# Reshaping a minibinder against a ketosteroid isomerase-like protein

A tryptophan on a target helix stood out at this site, accompanied by a tyrosine, flanked by a glutamate and an arginine, and bordered by proline-bearing segments. The target was a ketosteroid isomerase-like protein from Amycolatopsis, and the binder was a helical chain of 63 residues. Computation supplied every structure and every verdict on binding; nothing was measured.

Target sequence: MESTEIPGTATVAERYGAAWNAHDLDAIMALQGTDMVFRLHAAGFEPAVGAEAVRWQFAYFFRAWADMHFETTELSVGDELFINQYRFHATLVQPFPLHGEAVDPGGRVVVDGVDVITVVDGLVRTKDTYLDTLAMHRMLTAGRP

Starting binder: GKDEIQELALDAMEDMSAQEQIYLVRKVQELLSNDDLSEEEIEEKIKEALEEVREENKKEKEQ

Here is the predicted structure of the unmutated complex.
Amino acid sequence: MESTEIPGTATVAERYGAAWNAHDLDAIMALQGTDMVFRLHAAGFEPAVGAEAVRWQFAYFFRAWADMHFETTELSVGDELFINQYRFHATLVQPFPLHGEAVDPGGRVVVDGVDVITVVDGLVRTKDTYLDTLAMHRMLTAGRP
Amino acid sequence: GKDEIQELALDAMEDMSAQEQIYLVRKVQELLSNDDLSEEEIEEKIKEALEEVREENKKEKEQ
């Protein structure tokens, strides 16, 4: 039986992180509101507005990056917002735009990141992602033939 | 359908340049956010965008 109570922000944060680390796009979308906005703060990407646009952009990332894992280093939880600081682990498996350049696949990254996520009525409403994209670029291009 | 053409676009991106990927990612999310478009119109416009990128790729390889 599904609970009739709206989950608290700490519970949402736990479930959301688990859904991402399970690579379960349907579970991720079920934890988000229909008016969701996702912002990846990296050159070349525009905000995705609305559930369908958000799903599209997440599906693209799941195609480009294998084995994405968000290893939480600190989780800060407020009433209607949580901040997840993490180490992001992933392998690039197709060409990808980074800093206005094409980066070839094959490399693995481990970089610091942070998500600032607002929660309304127990559902993720906005997600702002910041990653150390300079470190990512250096890792993906170092020692390349 | 709208979902099927999205999957085709994602499949095609494996062969695209970074600039082509960004164009298509932006275009499709813009279309999906447009409340004034029907599902059929969105599907058609995604097909057009995908074909445009494929035609540009073809011209570049034939140089």

The binder's first two helices met the target around Trp56 and Tyr60, with salt bridges to Glu52, Arg63 and Glu46. Below, residues numbered 44 or higher belong to the target, and lower numbers to the binder. Each mutant was built on and compared with the current lead, initially the starting binder.

## p.Leu10Phe and p.Leu32Phe

Binder Leu10 lay against target Trp56, Ala59, Tyr60 and Arg63, and Leu32 against Glu52, Ala53 and Trp56. The predictions made this mutant a heavy loser for binding. Both phenylalanines kept those neighbours, but hydrogen bonds from Val25 to Trp56 and from Gln29 to the Pro47 backbone disappeared. The bulkier rings may have disturbed the seating of the helices.

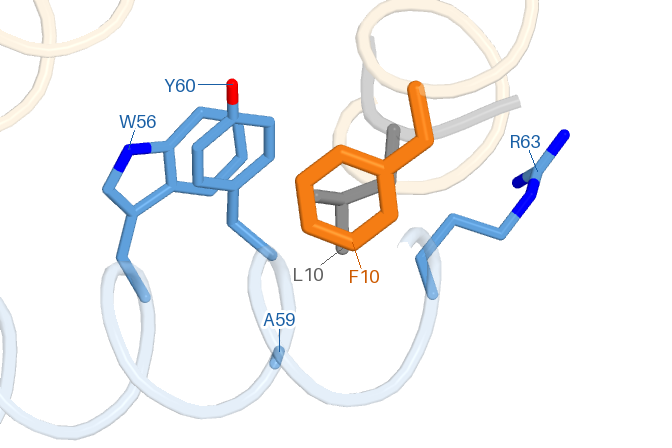
The p.Leu10Phe replacement beside target Trp56, Ala59, Tyr60 and Arg63, with the old side chain gray, the new one orange and target residues blue. These views use one predicted model apiece and draw its polar contacts as dashes; the text follows the consensus of the predictions, so the two can differ.

## p.Leu10Phe and p.Glu14Arg

The replacement at Leu10 was now paired with one at Glu14, which only grazed target Gln94 and Pro95. Predicted binding was impaired. Phe10 added a backbone hydrogen bond with Gln94, and Arg14 packed there too, but its positive charge approached Arg63. Repulsion may have contributed, as may the renewed loss of the same Val25 and Gln29 hydrogen bonds.

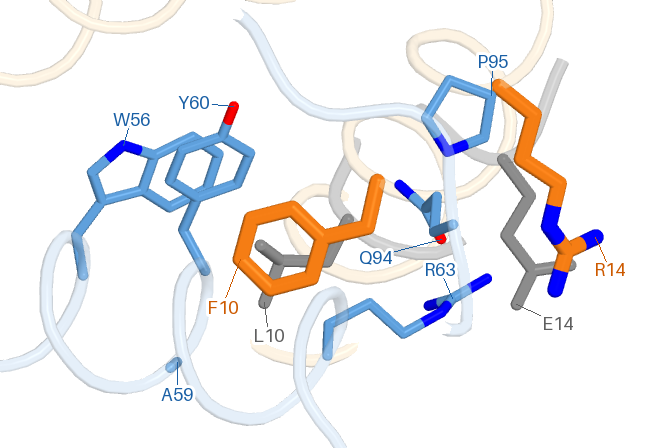
The p.Leu10Phe and p.Glu14Arg replacements near target Trp56, Tyr60, Arg63 and Gln94.

## p.Leu10Ala, p.Glu14Lys and p.Gln29Leu

Besides Leu10 and Glu14, this mutant altered Gln29, which hydrogen-bonded to target Gln57 and the backbone of Glu46 and Pro47. Relative to the current lead, it was modelled as a much poorer binder. Ala10 reached only Arg63, Lys14 skimmed Pro95, and Leu29 packed without hydrogen bonding. Lost nonpolar cover and lost polar anchoring probably both counted.

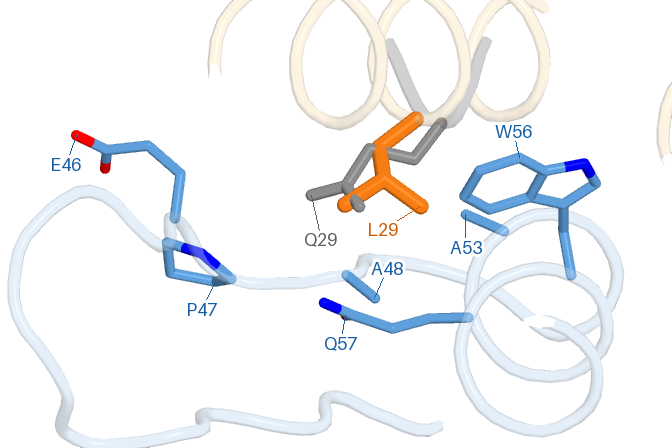
The p.Gln29Leu replacement among target Glu46, Pro47, Trp56 and Gln57.

## p.Lys2Glu and p.Met13Leu

Binder Lys2 formed a salt bridge with target Glu52, while Met13 touched Trp56 and Tyr60. Once both were replaced, the computed interaction weakened sharply. Glu2 set like charges together, Leu13 kept only Tyr60, and the bridge from Arg26 to Glu46 vanished. Charge reversal was a plausible cause, although it was not tested alone.

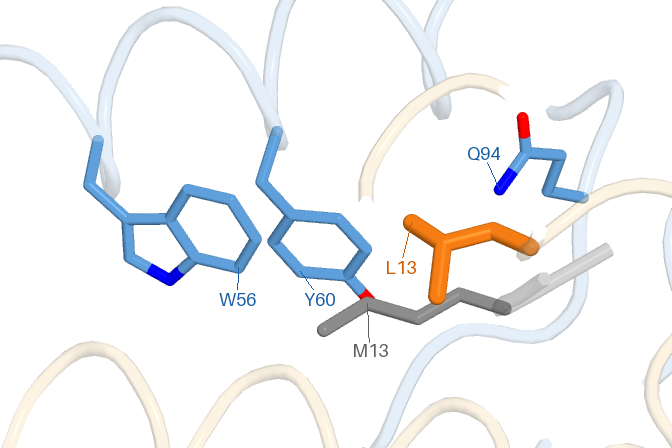
The p.Met13Leu replacement near target Trp56, Tyr60 and Gln94.

## p.Asp3Glu, p.Glu14Pro and p.Val25Met

Binder Asp3 had no lasting target contact, and Glu14 was peripheral. Val25 rested on Tyr60 and made a backbone hydrogen bond with Trp56. This mutant was expected to bind more tightly, and became the current lead with all its replacements. Glu3 remained out of contact, Pro14 settled against Gln94, and Met25 reached Phe45, Trp56 and Tyr60. Flexible methionine suits aromatic surroundings, but the credit could not be divided.

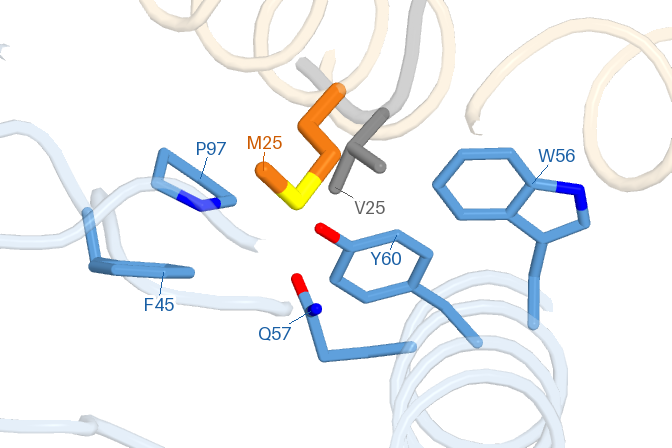
The p.Val25Met replacement among target Phe45, Trp56 and Tyr60.

## p.Glu7Asn and p.Pro14Thr

Binder Glu7 paired with target Arg63, and Pro14 leaned on Gln94. This combination came out a distant loser in predicted binding. Thr14 retained Gln94, whereas the shorter, uncharged Asn7 hardly reached Arg63. New packing on Trp56 apparently could not offset the missing salt bridge, the loss of proline's rigidity, or both.

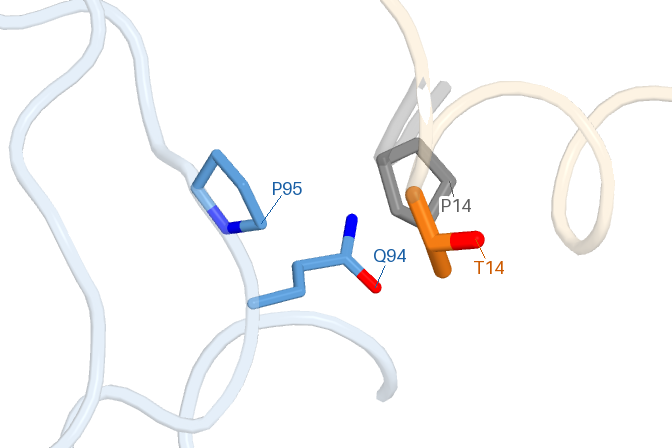
The p.Pro14Thr replacement beside target Gln94 and Pro95.

## p.Ile22Leu and p.Met25Ile

Binder Ile22 contacted target Gly44, Phe45 and Pro97, while Met25 spanned Phe45, Trp56 and Tyr60. Modelled binding was roughly preserved, and the current lead stayed. Leu22 kept the same neighbours, Ile25 gave up Phe45, and Met13 regained Trp56. Both positions seemed tolerant of these nonpolar exchanges.

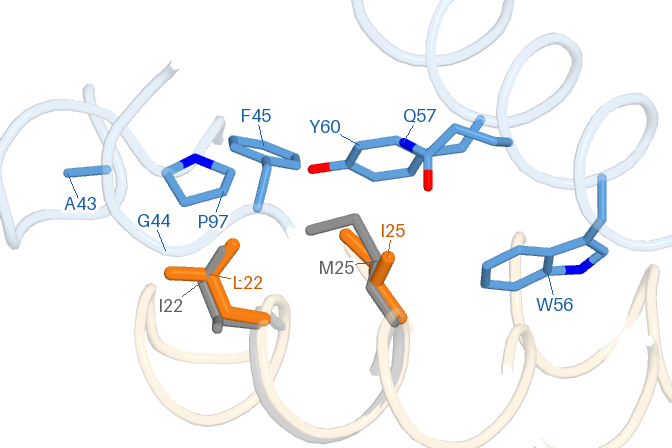
The p.Met25Ile and p.Ile22Leu replacements near target Phe45, Trp56, Tyr60 and Pro97.

## p.Leu10Met, p.Pro14Ile and p.Ala18Leu

Binder Leu10 covered the target helix, Pro14 touched Gln94, and Ala18 nestled against Pro97, Gly100, Glu101 and Ala102. Compared with the current lead, the mutant was a far poorer binder by prediction. Met10 and Ile14 kept their partners, but Leu18 lost Ala102, and the bridge from Glu7 to Arg63 broke. Extra bulk at position 18 may have shifted the binder.

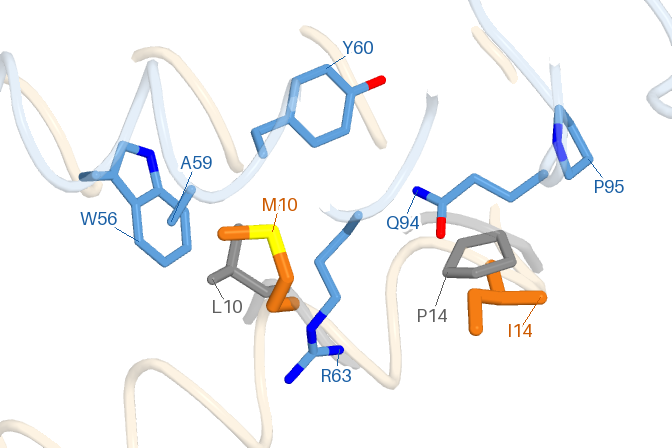
The p.Leu10Met and p.Pro14Ile replacements near target Trp56, Tyr60, Arg63 and Gln94.

## p.Glu7Gln, p.Met25Ile and p.Val28Gln

Binder Glu7 bridged to target Arg63, Met25 sat among the aromatic rings, and Val28 touched Trp56. With these replacements, the modelled interaction weakened greatly. Gln7 lost the bridge, Ile25 lost Phe45, and Gln28 put a polar amide against Trp56. Since Ile25 had been tolerated alongside Leu22, suspicion fell mainly on positions 7 and 28.

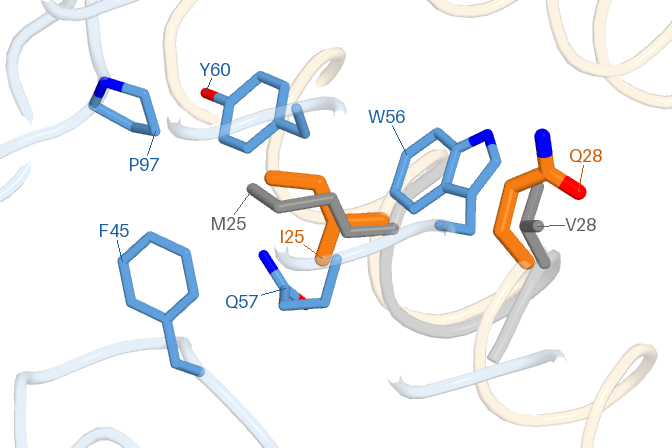
The p.Met25Ile and p.Val28Gln replacements near target Phe45, Trp56 and Tyr60.

## p.Gln6Glu, p.Pro14Met and p.Leu32Asn

Binder Gln6 packed on target Trp56 and shared a backbone hydrogen bond with it. Pro14 met Gln94, and Leu32 covered Glu52, Ala53 and Trp56. The mutant was predicted to bind far less tightly than the current lead. Glu6 lost the hydrogen bond, Met14 only brushed the target, and Asn32 let go of Trp56. Polar asparagine was probably a poor substitute for leucine beside the ring.

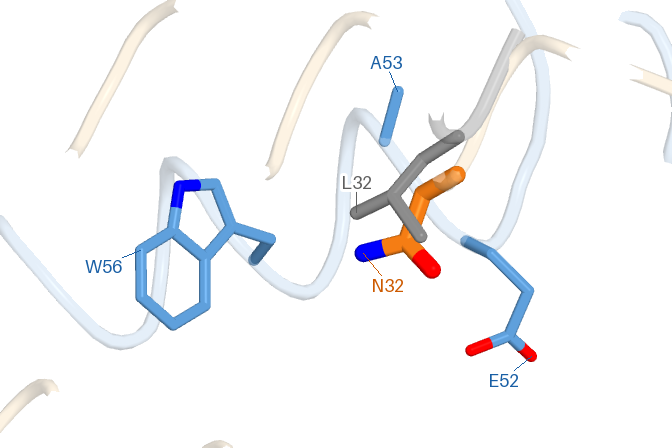
The p.Leu32Asn replacement beside target Glu52, Ala53 and Trp56.

## p.Glu7Phe, p.Ser17Ile and p.Leu32Gly

These replacements affected Glu7, the partner of target Arg63; Ser17, a loop residue grazing Ala102; and Leu32, beside Trp56. Computationally, the mutant was a loser by a wide margin. It could not be placed reliably on the target, so its contacts were unknown. On chemical grounds, Phe7 forfeited a charge, and Gly32 removed packing while favouring helix fraying.

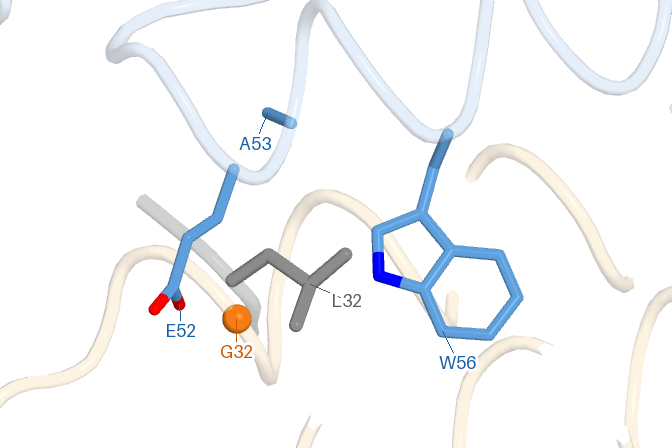
The p.Leu32Gly replacement with target Glu52, Ala53 and Trp56.

## p.Gln6Trp, p.Pro14Gln and p.Leu32Asn

Binder Gln6 and Leu32 both touched target Trp56, and Pro14 touched Gln94. Binding was severely impaired in the prediction. Trp6 kept its predecessor's contacts and added a hydrogen bond to Glu52, while Gln14 stayed on Gln94. Asn32 again missed Trp56, making it a recurring suspect, although both mutants carrying it also lacked Pro14.

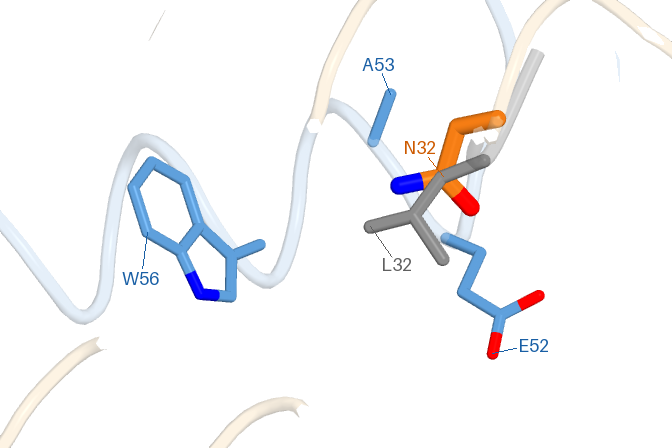
The p.Leu32Asn replacement near target Glu52, Ala53 and Trp56.

## p.Glu20Leu and p.Ile22Leu

Binder Glu20 made no persistent target contact, whereas Ile22 lay against Gly44, Phe45 and Pro97. Relative to the current lead, this mutant was a better predicted binder, and both replacements were carried forward. Leu20 stayed off the target, and Leu22 kept the same partners. Ala9 and Met13 both packed on Trp56, while Met25 lost Phe45 and gained a backbone hydrogen bond with Trp56 as Gln6 lost one. These contacts did not clearly explain the gain; leucine's preference for helices may have helped.

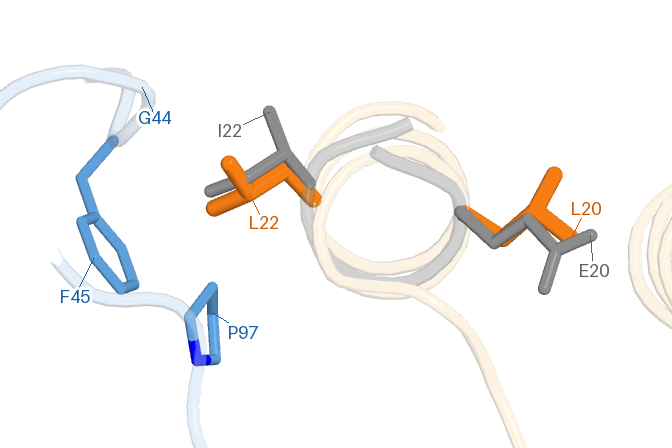
The p.Ile22Leu and p.Glu20Leu replacements with target Gly44, Phe45 and Pro97.

## p.Glu7Ser, p.Gln21Leu and p.Leu32Met

Binder Glu7 paired with target Arg63, Gln21 hydrogen-bonded to Tyr60 and touched Pro97, and Leu32 adjoined Trp56. Once all were replaced, the predicted interaction weakened drastically. No trustworthy arrangement of the complex emerged. Serine lacks the charge and leucine the hydrogen-bonding group of the residues they displaced, so polar anchoring probably suffered.

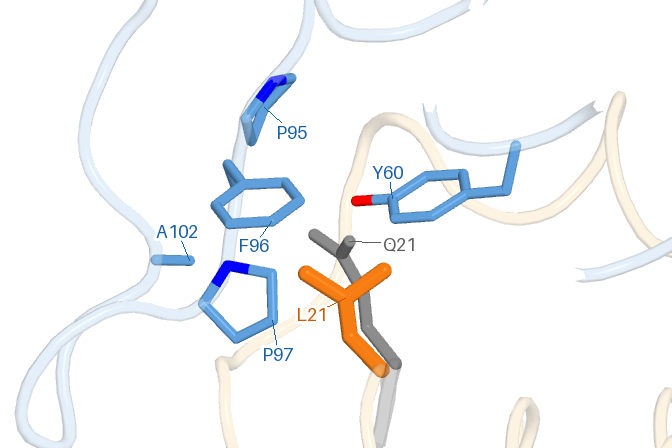
The p.Gln21Leu replacement with target Tyr60, Pro95 and Pro97.

## p.Asp11Glu, p.Gln21His and p.Leu32Phe

Binder Asp11 bridged to target Arg63, Gln21 bonded to Tyr60, and Leu32 rested on Glu52, Ala53 and Trp56. This mutant was expected to bind much less tightly. Glu11 scarcely met Arg63 despite keeping its charge, His21 packed on Pro95 and Pro97 without the Tyr60 bond, and Phe32 retained its neighbours. Side-chain length and shape seemed to matter as well as polarity.

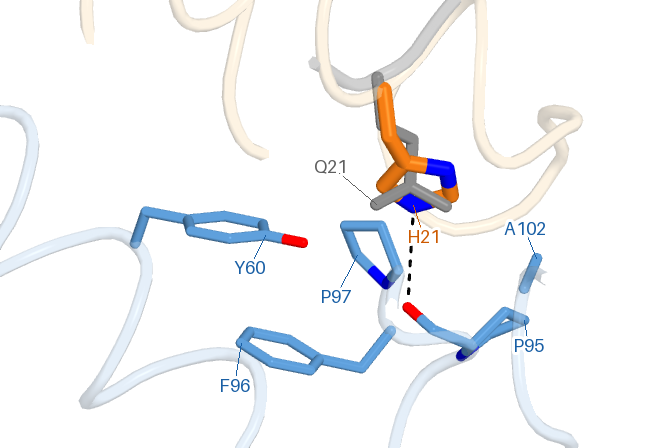
The p.Gln21His replacement near target Tyr60, Pro95 and Pro97.

## p.Ala18Arg, p.Leu32Arg and p.Ser33Asp

Binder Ala18 fitted against target Pro97, Glu101 and Ala102, Leu32 touched Trp56, and Ser33 hydrogen-bonded to the Val49 backbone. The calculations marked this mutant a heavy loser for binding. Its position on the target was uncertain. Although glutamates lay near both sites, the arginines may have been too large, and Asp33 lacked serine's donor hydroxyl.

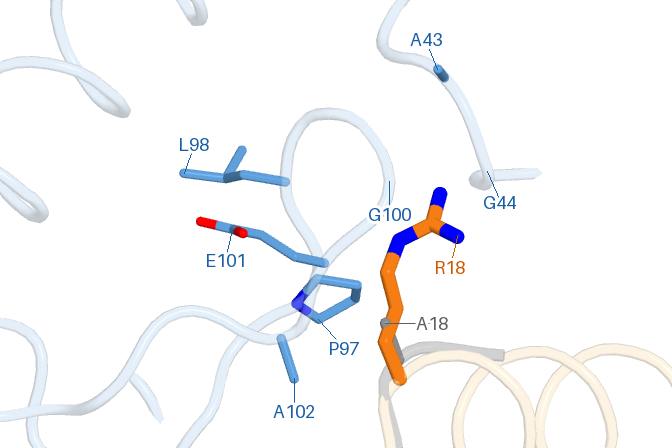
The p.Ala18Arg replacement with target Pro97, Glu101 and Ala102.

## p.Asp11Gln and p.Val28Ser

Binder Asp11 formed a salt bridge with target Arg63, and Val28 packed against Trp56. Computed binding was greatly impaired. Gln11 made only glancing contact with Arg63, and Ser28 still touched Trp56 but offered less nonpolar surface. Either change could have been responsible.

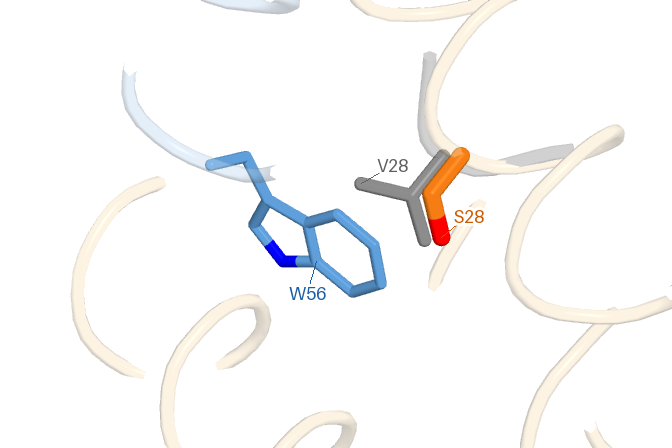
The p.Val28Ser replacement beside target Trp56.

## What the predictions favoured

The best design carried p.Asp3Glu, p.Glu14Pro, p.Glu20Leu, p.Ile22Leu and p.Val25Met. It was predicted to bind better than the starting binder, with a confidently modelled interface.

Final binder: GKEEIQELALDAMPDMSAQLQLYLMRKVQELLSNDDLSEEEIEEKIKEALEEVREENKKEKEQ

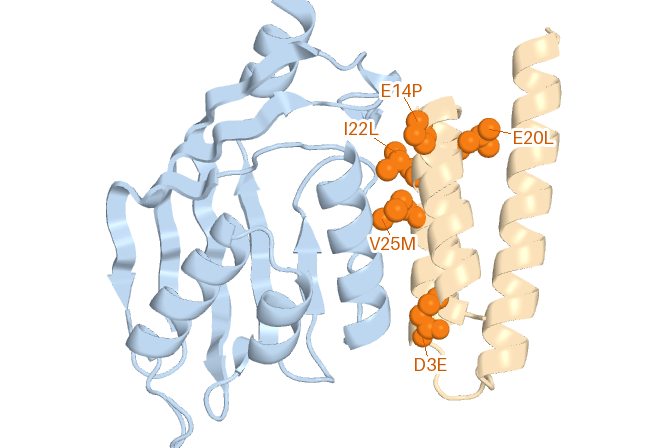
The final complex, with the target pale blue, the binder pale orange and side chains differing from the start as orange spheres.

Because replacements always came in groups, individual preferences remained inferences. The predictions favoured nonpolar cover for target Trp56 and Tyr60, supplied by binder Ala9, Leu10, Met13, Met25, Val28 and Leu32, with isoleucine apparently acceptable at 25. Towards the edge, they favoured Pro14 against Gln94, small Ala18 against Pro97 and Ala102, and leucine or isoleucine at 22.

Around this core, the favoured designs kept binder Lys2 opposite target Glu52, and Glu7 and Asp11 opposite Arg63. Gln21 hydrogen-bonded to Tyr60, Gln29 to Gln57 and the neighbouring loop backbone, and Ser33 to the Val49 backbone. The changes to avoid, on these predictions, were removing those charges or hydrogen bonds, enlarging Ala18, making position 28 polar, and exchanging Leu10 or Leu32 for any of the alternatives tried.